Interviewer: The target is ClpS, the ATP-dependent Clp protease adapter protein from Hyella patelloides: MTLGTSIAKKSSTSTIRKPAPRYKVLLHNDDFNSMEYVVETLMKTVSGMTQPQAVNIMMETHNSGVGLVITCALEHAEFYCETLCNHGLTSTIEPDE

The starting antibody Fv, numbered sequentially along each chain, is: VH: QVQLVQSGAEVKKPGASVKVSCKASGYTEDMVFGHWVRQAPGQGLEYMGWIIMTYGIPNYAQKFQGRVTMTRDTSISTVYMEVRRLRSDDTAVYYCATGISELSVWGQGTLVTVSS VL: DIVMTQSPSSLSASVGDRVTITCRASQNIRNRLHWYQHEPGKAPKLLIYAANSLQGGVTSRFSGSGSGTDFTLTISTLQPEDFATYYCLQTAGDIKTFGGGTKVDIK

In silico complex, binder last:
Amino acid sequence: MTLGTSIAKKSSTSTIRKPAPRYKVLLHNDDFNSMEYVVETLMKTVSGMTQPQAVNIMMETHNSGVGLVITCALEHAEFYCETLCNHGLTSTIEPDE
Amino acid sequence: QVQLVQSGAEVKKPGASVKVSCKASGYTEDMVFGHWVRQAPGQGLEYMGWIIMTYGIPNYAQKFQGRVTMTRDTSISTVYMEVRRLRSDDTAVYYCATGISELSVWGQGTLVTVSS
Amino acid sequence: DIVMTQSPSSLSASVGDRVTITCRASQNIRNRLHWYQHEPGKAPKLLIYAANSLQGGVTSRFSGSGSGTDFTLTISTLQPEDFATYYCLQTAGDIKTFGGGTKVDIK
Repeated sequence: MTLGTSIAKKSSTSTIRKPAPRYKVLLHNDDFNSMEYVVETLMKTVSGMTQPQAVNIMMETHNSGVGLVITCALEHAEFYCETLCNHGLTSTIEPDE
Repeated sequence: QVQLVQSGAEVKKPGASVKVSCKASGYTEDMVFGHWVRQAPGQGLEYMGWIIMTYGIPNYAQKFQGRVTMTRDTSISTVYMEVRRLRSDDTAVYYCATGISELSVWGQGTLVTVSS
Repeated sequence: DIVMTQSPSSLSASVGDRVTITCRASQNIRNRLHWYQHEPGKAPKLLIYAANSLQGGVTSRFSGSGSGTDFTLTISTLQPEDFATYYCLQTAGDIKTFGGGTKVDIK
């Protein structure tokens, strides 16, 4: 009978809470929705978004082809993306790394 | 509430230019898009285009492309609309308006008369 | 450009009449349709926005309905101050377009 034992475990109690993974909500340029509609829809969809913020996101999307709407937790990012798409805009999410 | 006040009536000869101003006062931050609309005598309302106040980027209805220039001066909350190479059929009342999804606030109108 | 076909171009009516005015869009514009009252010498006045929402300060005799391509403005009981020209405006495109207008005259 052979017993293999020799695990010396040094206990170090350090608990580090990892923040929840964050996701970017992106808006993609389209030729079908007016600039005013994009601004209005961003303000209705994203809680706390100001008119200047919505205008800047709309202009970034127009000029660069893609704009960053918000970075948030996955469940909120999925909700925002789905809501924007339900209003006829083109939106995706991706990890914020 | 935002209010829009336009420059006074003008009389011009064919071939000249006219520049109409539209000054916002009160809640001037509500003027995000400045819109221009005209009405010739006996005609309906005709949309001309818009300009984004903060970015100064205009968008013109195709009929006016090449003859109309829209600009703005953010320091005085004012948008401008210039029509070049005026013709007699440019005689109209010119309105500025603002609103995000609808044109809810209008200037008083500026009569431009083009006659020889 | 999105074409707005407004009808009728004019109508005659009496005080107390129910008046209906229609606009048809050349493509689906969802609810991006607004109604204006215009009297000569004054700026246009917004009555109804987003197809069916009554603008603040506007009498409830005015109502709007429709979505997509077909829209209606209704004046339930015409009053003397309602004799004017009415326009629809679409804002679905970046370039807005008005209907041709409907002049409402006293019979």

Designer: All structures and outcomes here are computed predictions, not measurements, and real binding may differ.

Interviewer: The first round makes light-chain Arg30Trp, Asp94Asn and Lys96Thr. What happens?

Designer: Arg30 hydrogen-bonds to target Asn33 and rests against Tyr37, Asp94 contacts target Ser34 and the Met35 backbone, and Lys96 forms a salt bridge with target Glu36. The variant is predicted to bind far more weakly, with no reliable placement on the target. Losing these polar contacts together may be the cause.

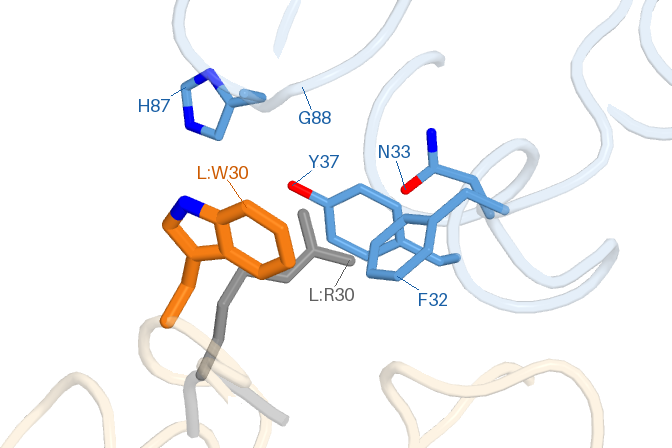
Light-chain Arg30Trp, old side chain gray and new orange, with target residues including Asn33 and Tyr37 in blue. Each close-up shows one of several predicted models, with close polar atoms joined by dashes; the discussion ignores those that don't recur across predictions.

Interviewer: What about heavy-chain Ile52Leu with light-chain Thr91Ser?

Designer: Ile52 only grazes target Met35, Met58 and Met59, and Thr91 grazes target Ser34. Predicted binding is about unchanged, so the start remains the running best. Leu52 settles against target Val55 and Met59, and nearby heavy-chain residues gain contacts, but light-chain Arg30 and Asp94 lose their hydrogen bonds. Gains and losses may cancel.

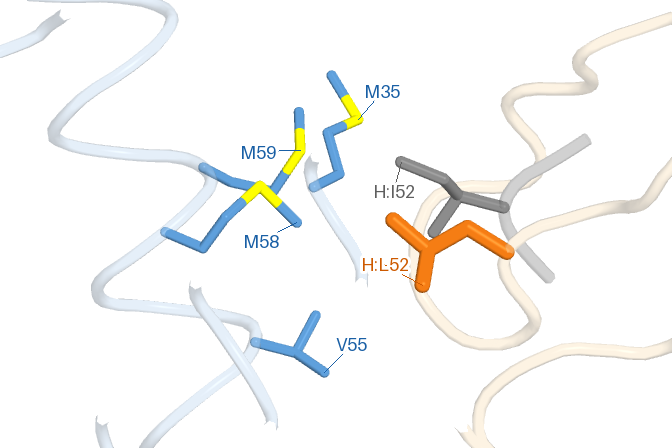
Heavy-chain Ile52Leu beside target Met35, Val55, Met58 and Met59.

Interviewer: And light-chain Arg30Ala with Lys96Arg?

Designer: These positions again hold target Asn33, Tyr37 and Glu36. The pair comes out far behind in the prediction, without a dependable bound structure. Arginine keeps the positive charge at 96, so that charge alone apparently cannot hold the complex once Arg30 is trimmed.

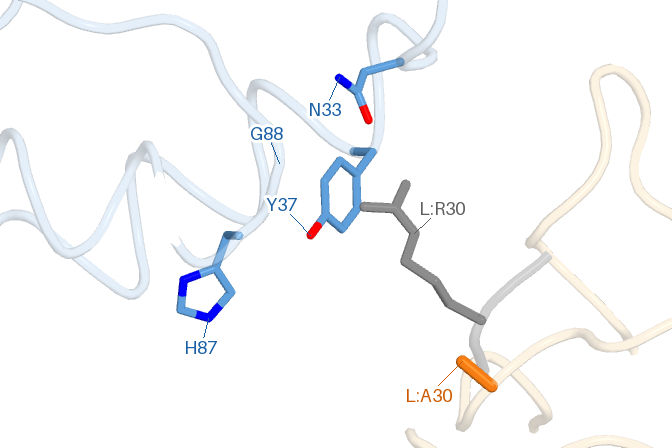
Light-chain Arg30Ala near target Asn33 and Tyr37.

Interviewer: How do heavy-chain Asp30Tyr and Phe33His fare?

Designer: Asp30 brushes target Gln51, while Phe33 lies against target Met35 and Glu36. The mutations are expected to reduce affinity greatly, and the binding geometry becomes uncertain. The more polar histidine may suit methionine poorly, though the bulky tyrosine could also contribute.

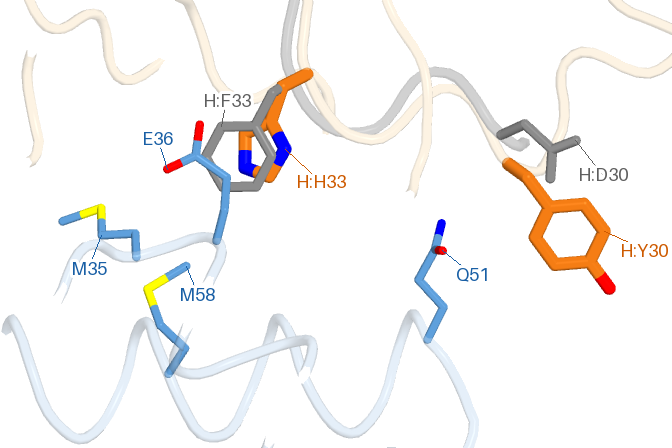
Heavy-chain Phe33His and Asp30Tyr, overlaid on the earlier pose, near target Met35, Glu36 and Gln51.

Interviewer: What comes of light-chain Arg30Glu and Lys96Ser?

Designer: Arg30 meets target Asn33 and Tyr37, and Lys96 pairs with target Glu36. Predicted binding is much weaker, and no clear complex emerges. Removing two positive charges and adding a negative one probably suits this acidic target helix badly.

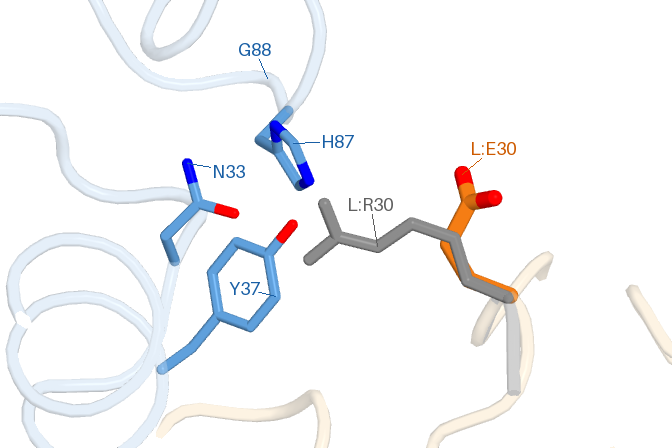
Light-chain Arg30Glu, overlaid on the earlier pose, near target Asn33 and Tyr37.

Interviewer: Next are heavy-chain Phe33Ile and Ile52Ala, with light-chain Ala92Phe.

Designer: Phe33 covers target Met35 and Glu36, Ile52 skims the target's methionines, and Ala92 just reaches target Ser34. This round falls far behind in the prediction and leaves the contacts unresolved. Shrinking both heavy-chain residues may strip hydrophobic cover from target Met35.

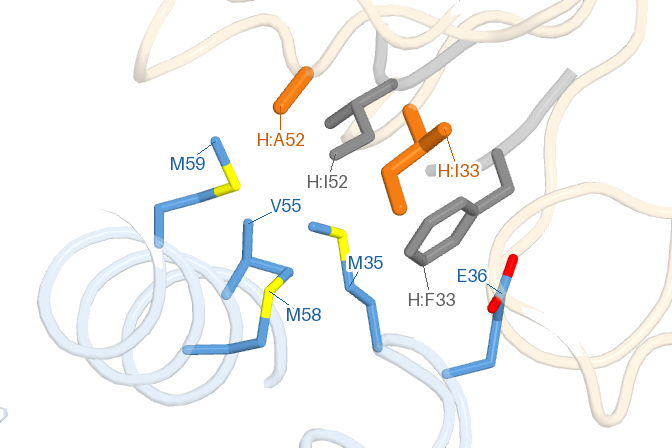
Heavy-chain Phe33Ile and Ile52Ala with target Met35, Glu36 and Met59.

Interviewer: What about heavy-chain Val32Phe with light-chain Lys96Leu?

Designer: Val32 sits against target Gln51 and Val55, and Lys96 bridges to target Glu36. A large drop in affinity is expected, with no trustworthy pose. Leucine cannot form the salt bridge, and phenylalanine may crowd the target helix; either could be responsible.

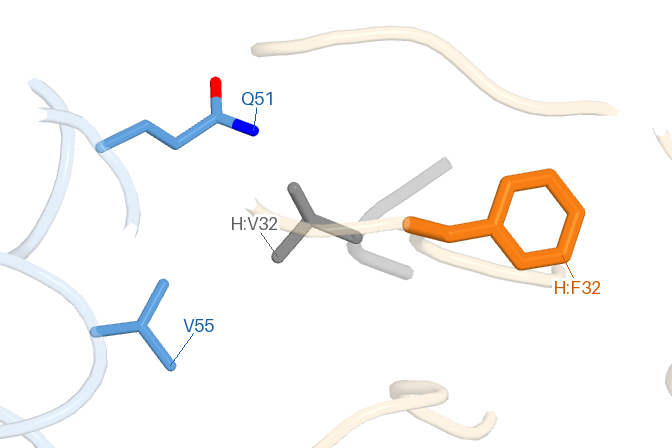
Heavy-chain Val32Phe, overlaid on the earlier pose, beside target Gln51 and Val55.

Interviewer: And heavy-chain Thr54Ser with Ser101Gly?

Designer: Thr54 has only faint contact with target Val55, as does Ser101 with target Glu40. The variant is predicted to bind more tightly and becomes the running best. Ser54 still grazes target Val55, and Gly101 has no steady partner. Heavy-chain His35 gains a hydrogen bond to target Glu36, while heavy-chain Ile100 leaves target Gln51. Glycine may let the CDR-H3 loop resettle, but neither mutation is isolated.

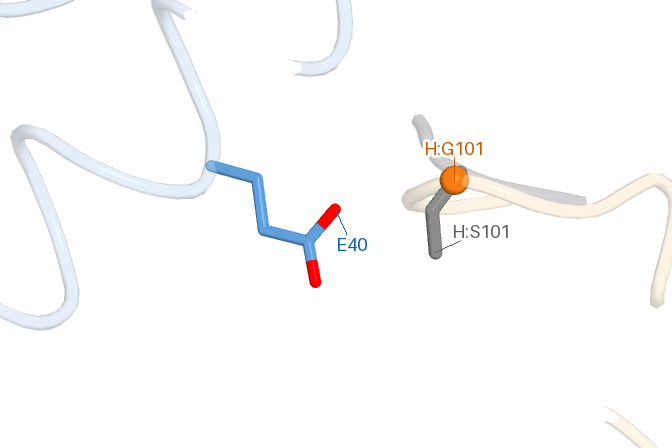
Heavy-chain Ser101Gly near target Glu40.

Interviewer: On that background, what do heavy-chain Phe33His and light-chain Thr91Ser do?

Designer: Phe33 still rests on target Met35 and Glu36, and Thr91 brushes target Ser34. They are expected to reduce affinity sharply, and no convincing complex forms. Since Thr91Ser is tolerated alongside Ile52Leu in round two, histidine is the likelier cause.

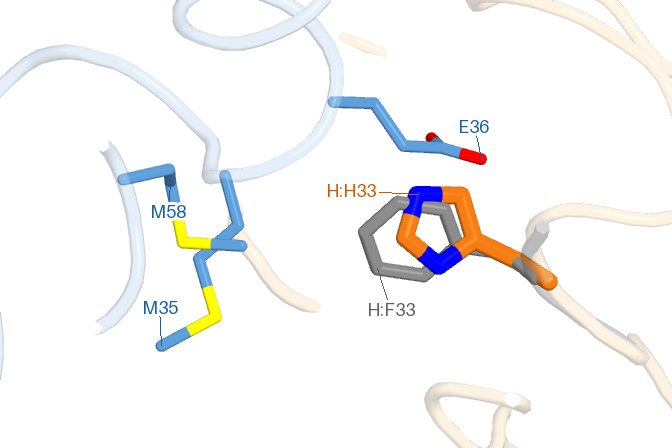
Heavy-chain Phe33His, overlaid on the earlier pose, with target Met35, Glu36 and Met58.

Interviewer: How about light-chain Arg32Lys and Lys96Ser?

Designer: Arg32 lies against target Tyr37 and forms a salt bridge with target Glu40, while Lys96 pairs with target Glu36. The result is far behind in the prediction, its placement uncertain. Serine gives up one charge pair, and lysine may not reproduce arginine's flat contact with the tyrosine ring.

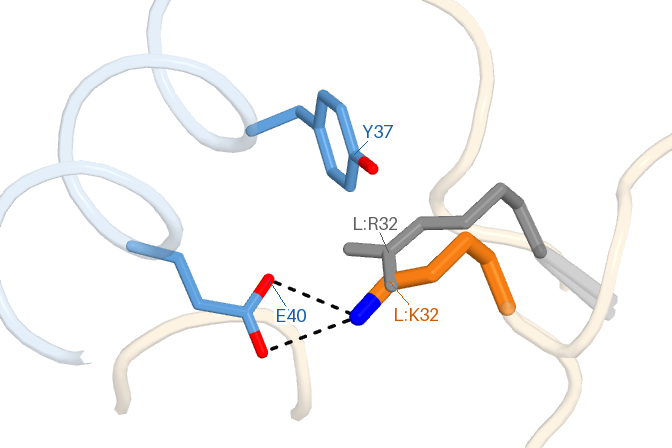
Light-chain Arg32Lys beside target Tyr37 and Glu40.

Interviewer: What follows from heavy-chain Ile52Leu with Ser54Leu?

Designer: Both old residues skim target Val55, and Ile52 also skims the three nearby target methionines. This pair comes out ahead in the prediction and is carried forward. Leu52 presses against target Val55 and Met59, and Leu54 against target Pro52 and Val55, although heavy-chain Phe33 loses its packing with target Met35. The leucines plausibly give CDR-H2 fuller cover of this hydrophobic helix face.

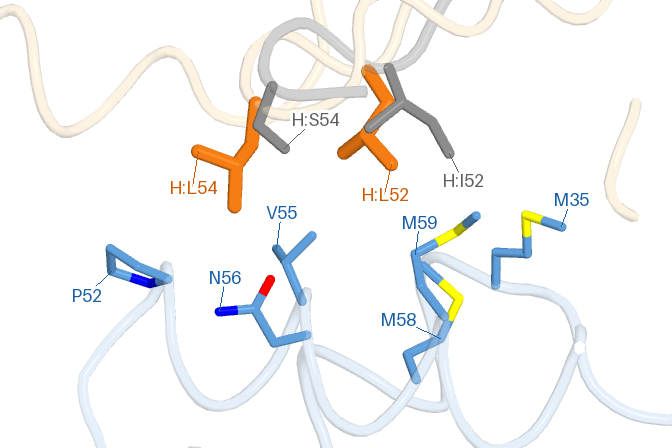
Heavy-chain Ile52Leu and Ser54Leu with target Pro52, Val55 and Met59.

Interviewer: Then come heavy-chain Leu52Ile and Gly101Ser.

Designer: Leu52 contacts target Val55 and Met59, and the Gly101 backbone now hydrogen-bonds to target Glu36. Restoring the original residues is predicted to weaken binding greatly. Ile52 makes only glancing contacts, Ser101 merely brushes target Glu40, and light-chain Arg30 loses hydrogen bonds to target Asn33 and His87. Looser packing and the missing backbone bond probably matter, in unknown proportions.

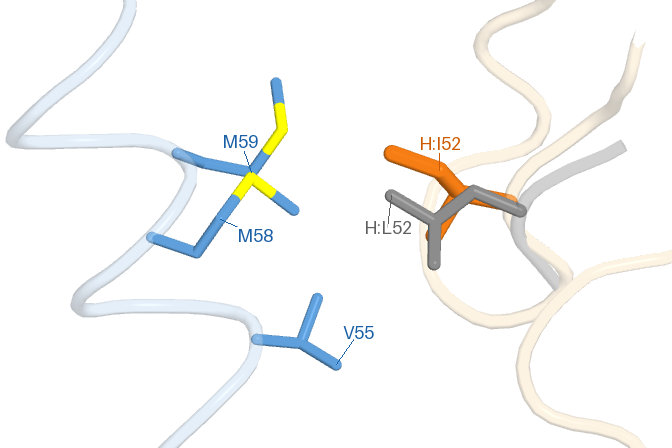
Heavy-chain Leu52Ile beside target Val55, Met58 and Met59.

Interviewer: What about heavy-chain Ile100Leu with light-chain Thr91Ser and Ala92Phe?

Designer: Ile100 lies against target Glu36 and Glu40. Both light-chain residues graze target Ser34, and Ala92 also target Phe32. The trio is expected to enhance affinity and joins the running best. Leu100 now meets target Val39 and Glu40, and heavy-chain Phe33 regains target Met35, while Ser91 and Phe92 remain marginal contacts. Better hydrophobic packing is a reasonable explanation, though no single mutation can take the credit.

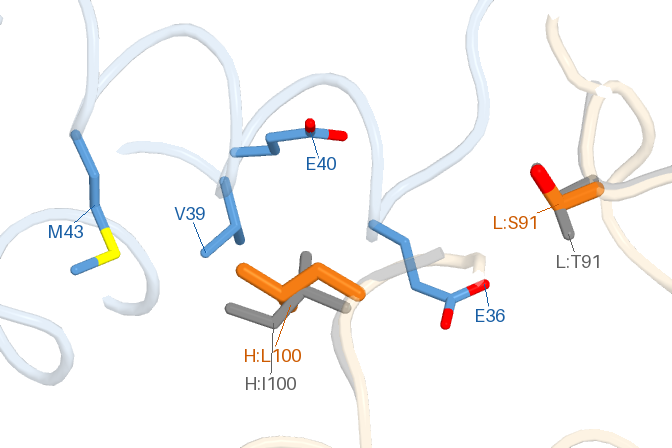
Heavy-chain Ile100Leu and light-chain Thr91Ser with target Glu36, Val39 and Glu40.

Interviewer: And heavy-chain Leu54Arg with Leu100Tyr?

Designer: Leu54 covers target Pro52 and Val55, and Leu100 target Val39 and Glu40. The prediction is roughly level, so the leucines stay. Both replacements keep those contacts, with Arg54 adding a hydrogen bond to target Asn56 and Tyr100 reaching target Glu36. However, heavy-chain His35 and Gly101 lose hydrogen bonds to target Glu36, as does heavy-chain Asp30 to target Gln51, perhaps offsetting the gains.

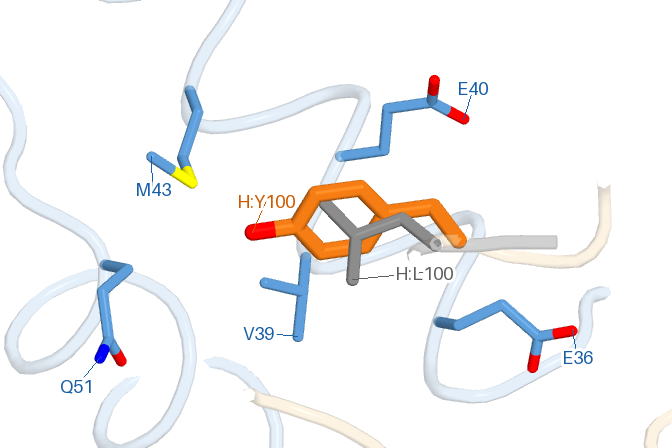
Heavy-chain Leu100Tyr near target Glu36, Val39 and Glu40.

Interviewer: How do heavy-chain Phe33Tyr, Leu54Lys and Tyr55Val fare?

Designer: Phe33 contacts target Met35 and Glu36, and Leu54 target Pro52 and Val55. Tyr55 lies across target Val55 and Met59 and hydrogen-bonds to target Asn56. The variant is predicted to bind far more weakly, with no settled pose. Valine lacks tyrosine's reach and hydroxyl, and an added hydroxyl at 33 may fit poorly, but the causes cannot be separated.

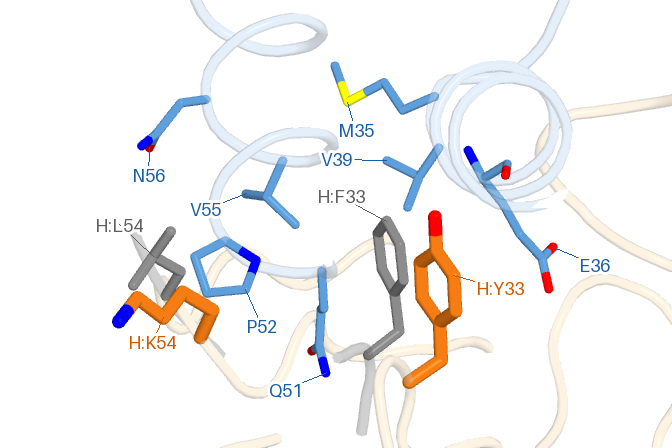
Heavy-chain Phe33Tyr and Leu54Lys with target Met35, Glu36, Pro52 and Val55.

Interviewer: What about heavy-chain Asp30Glu with light-chain Asp94Glu?

Designer: Asp30 hydrogen-bonds to target Gln51, and Asp94 by now only brushes target Ser34. Expected affinity hardly moves, and the running best stands. Glu30 loses the hydrogen bond, while Glu94 rests against target Ser34 and bonds to the target's Met35 backbone. It looks like an even trade.

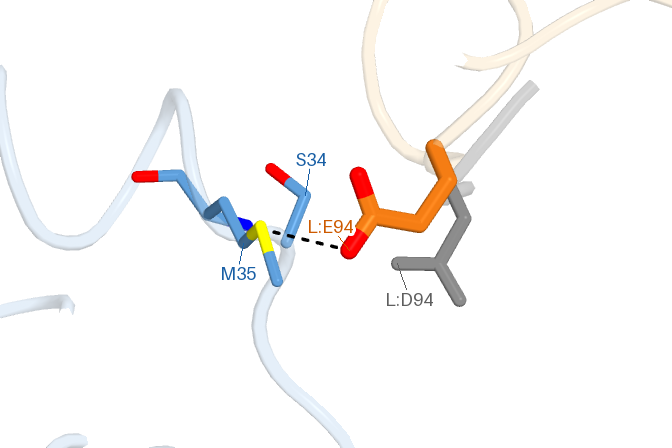
Light-chain Asp94Glu beside target Ser34 and Met35.

Interviewer: Which design is best overall?

Designer: The one carrying heavy-chain Ile52Leu, Thr54Leu, Ile100Leu and Ser101Gly, plus light-chain Thr91Ser and Ala92Phe. It has a confidently modelled interface and is predicted to bind far more tightly than the start: VH: QVQLVQSGAEVKKPGASVKVSCKASGYTEDMVFGHWVRQAPGQGLEYMGWILMLYGIPNYAQKFQGRVTMTRDTSISTVYMEVRRLRSDDTAVYYCATGLGELSVWGQGTLVTVSS VL: DIVMTQSPSSLSASVGDRVTITCRASQNIRNRLHWYQHEPGKAPKLLIYAANSLQGGVTSRFSGSGSGTDFTLTISTLQPEDFATYYCLQSFGDIKTFGGGTKVDIK

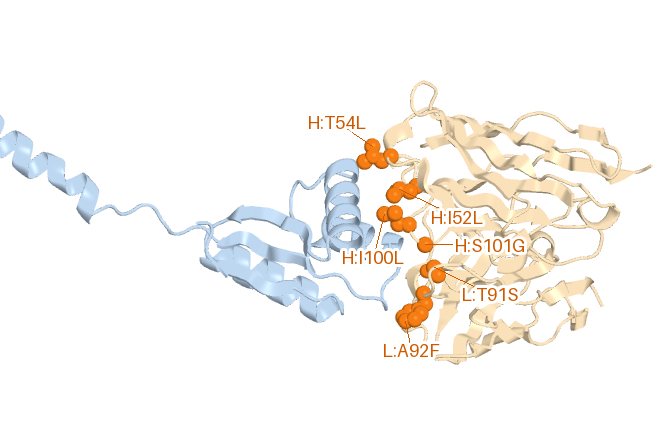
The final complex, target pale blue and binder pale orange, with side chains that differ from the start as orange spheres.

Interviewer: So what does this target want from a binder?

Designer: The predictions favor hydrophobic cover for two helical stretches. Heavy-chain Leu52, Leu54 and Tyr55 cover target Pro52, Val55 and Met59. Heavy-chain Phe33 and Trp50 put aromatic rings against target Met35, and heavy-chain Leu100 reaches target Val39.

They also favor partners for the target's glutamates. Positive light-chain Lys96 and Arg32 pair with target Glu36 and Glu40 respectively, while heavy-chain His35 and the Gly101 backbone hydrogen-bond to target Glu36. Light-chain Arg30 adds a hydrogen bond to target Asn33.

They argue against replacing heavy-chain Phe33 or light-chain Arg30 or Lys96. Every variant doing so falls far behind in the prediction, although each carries other mutations too. They also disfavor restoring heavy-chain Ile52 and Ser101 together, and show little benefit when new contacts come at the cost of several existing hydrogen bonds.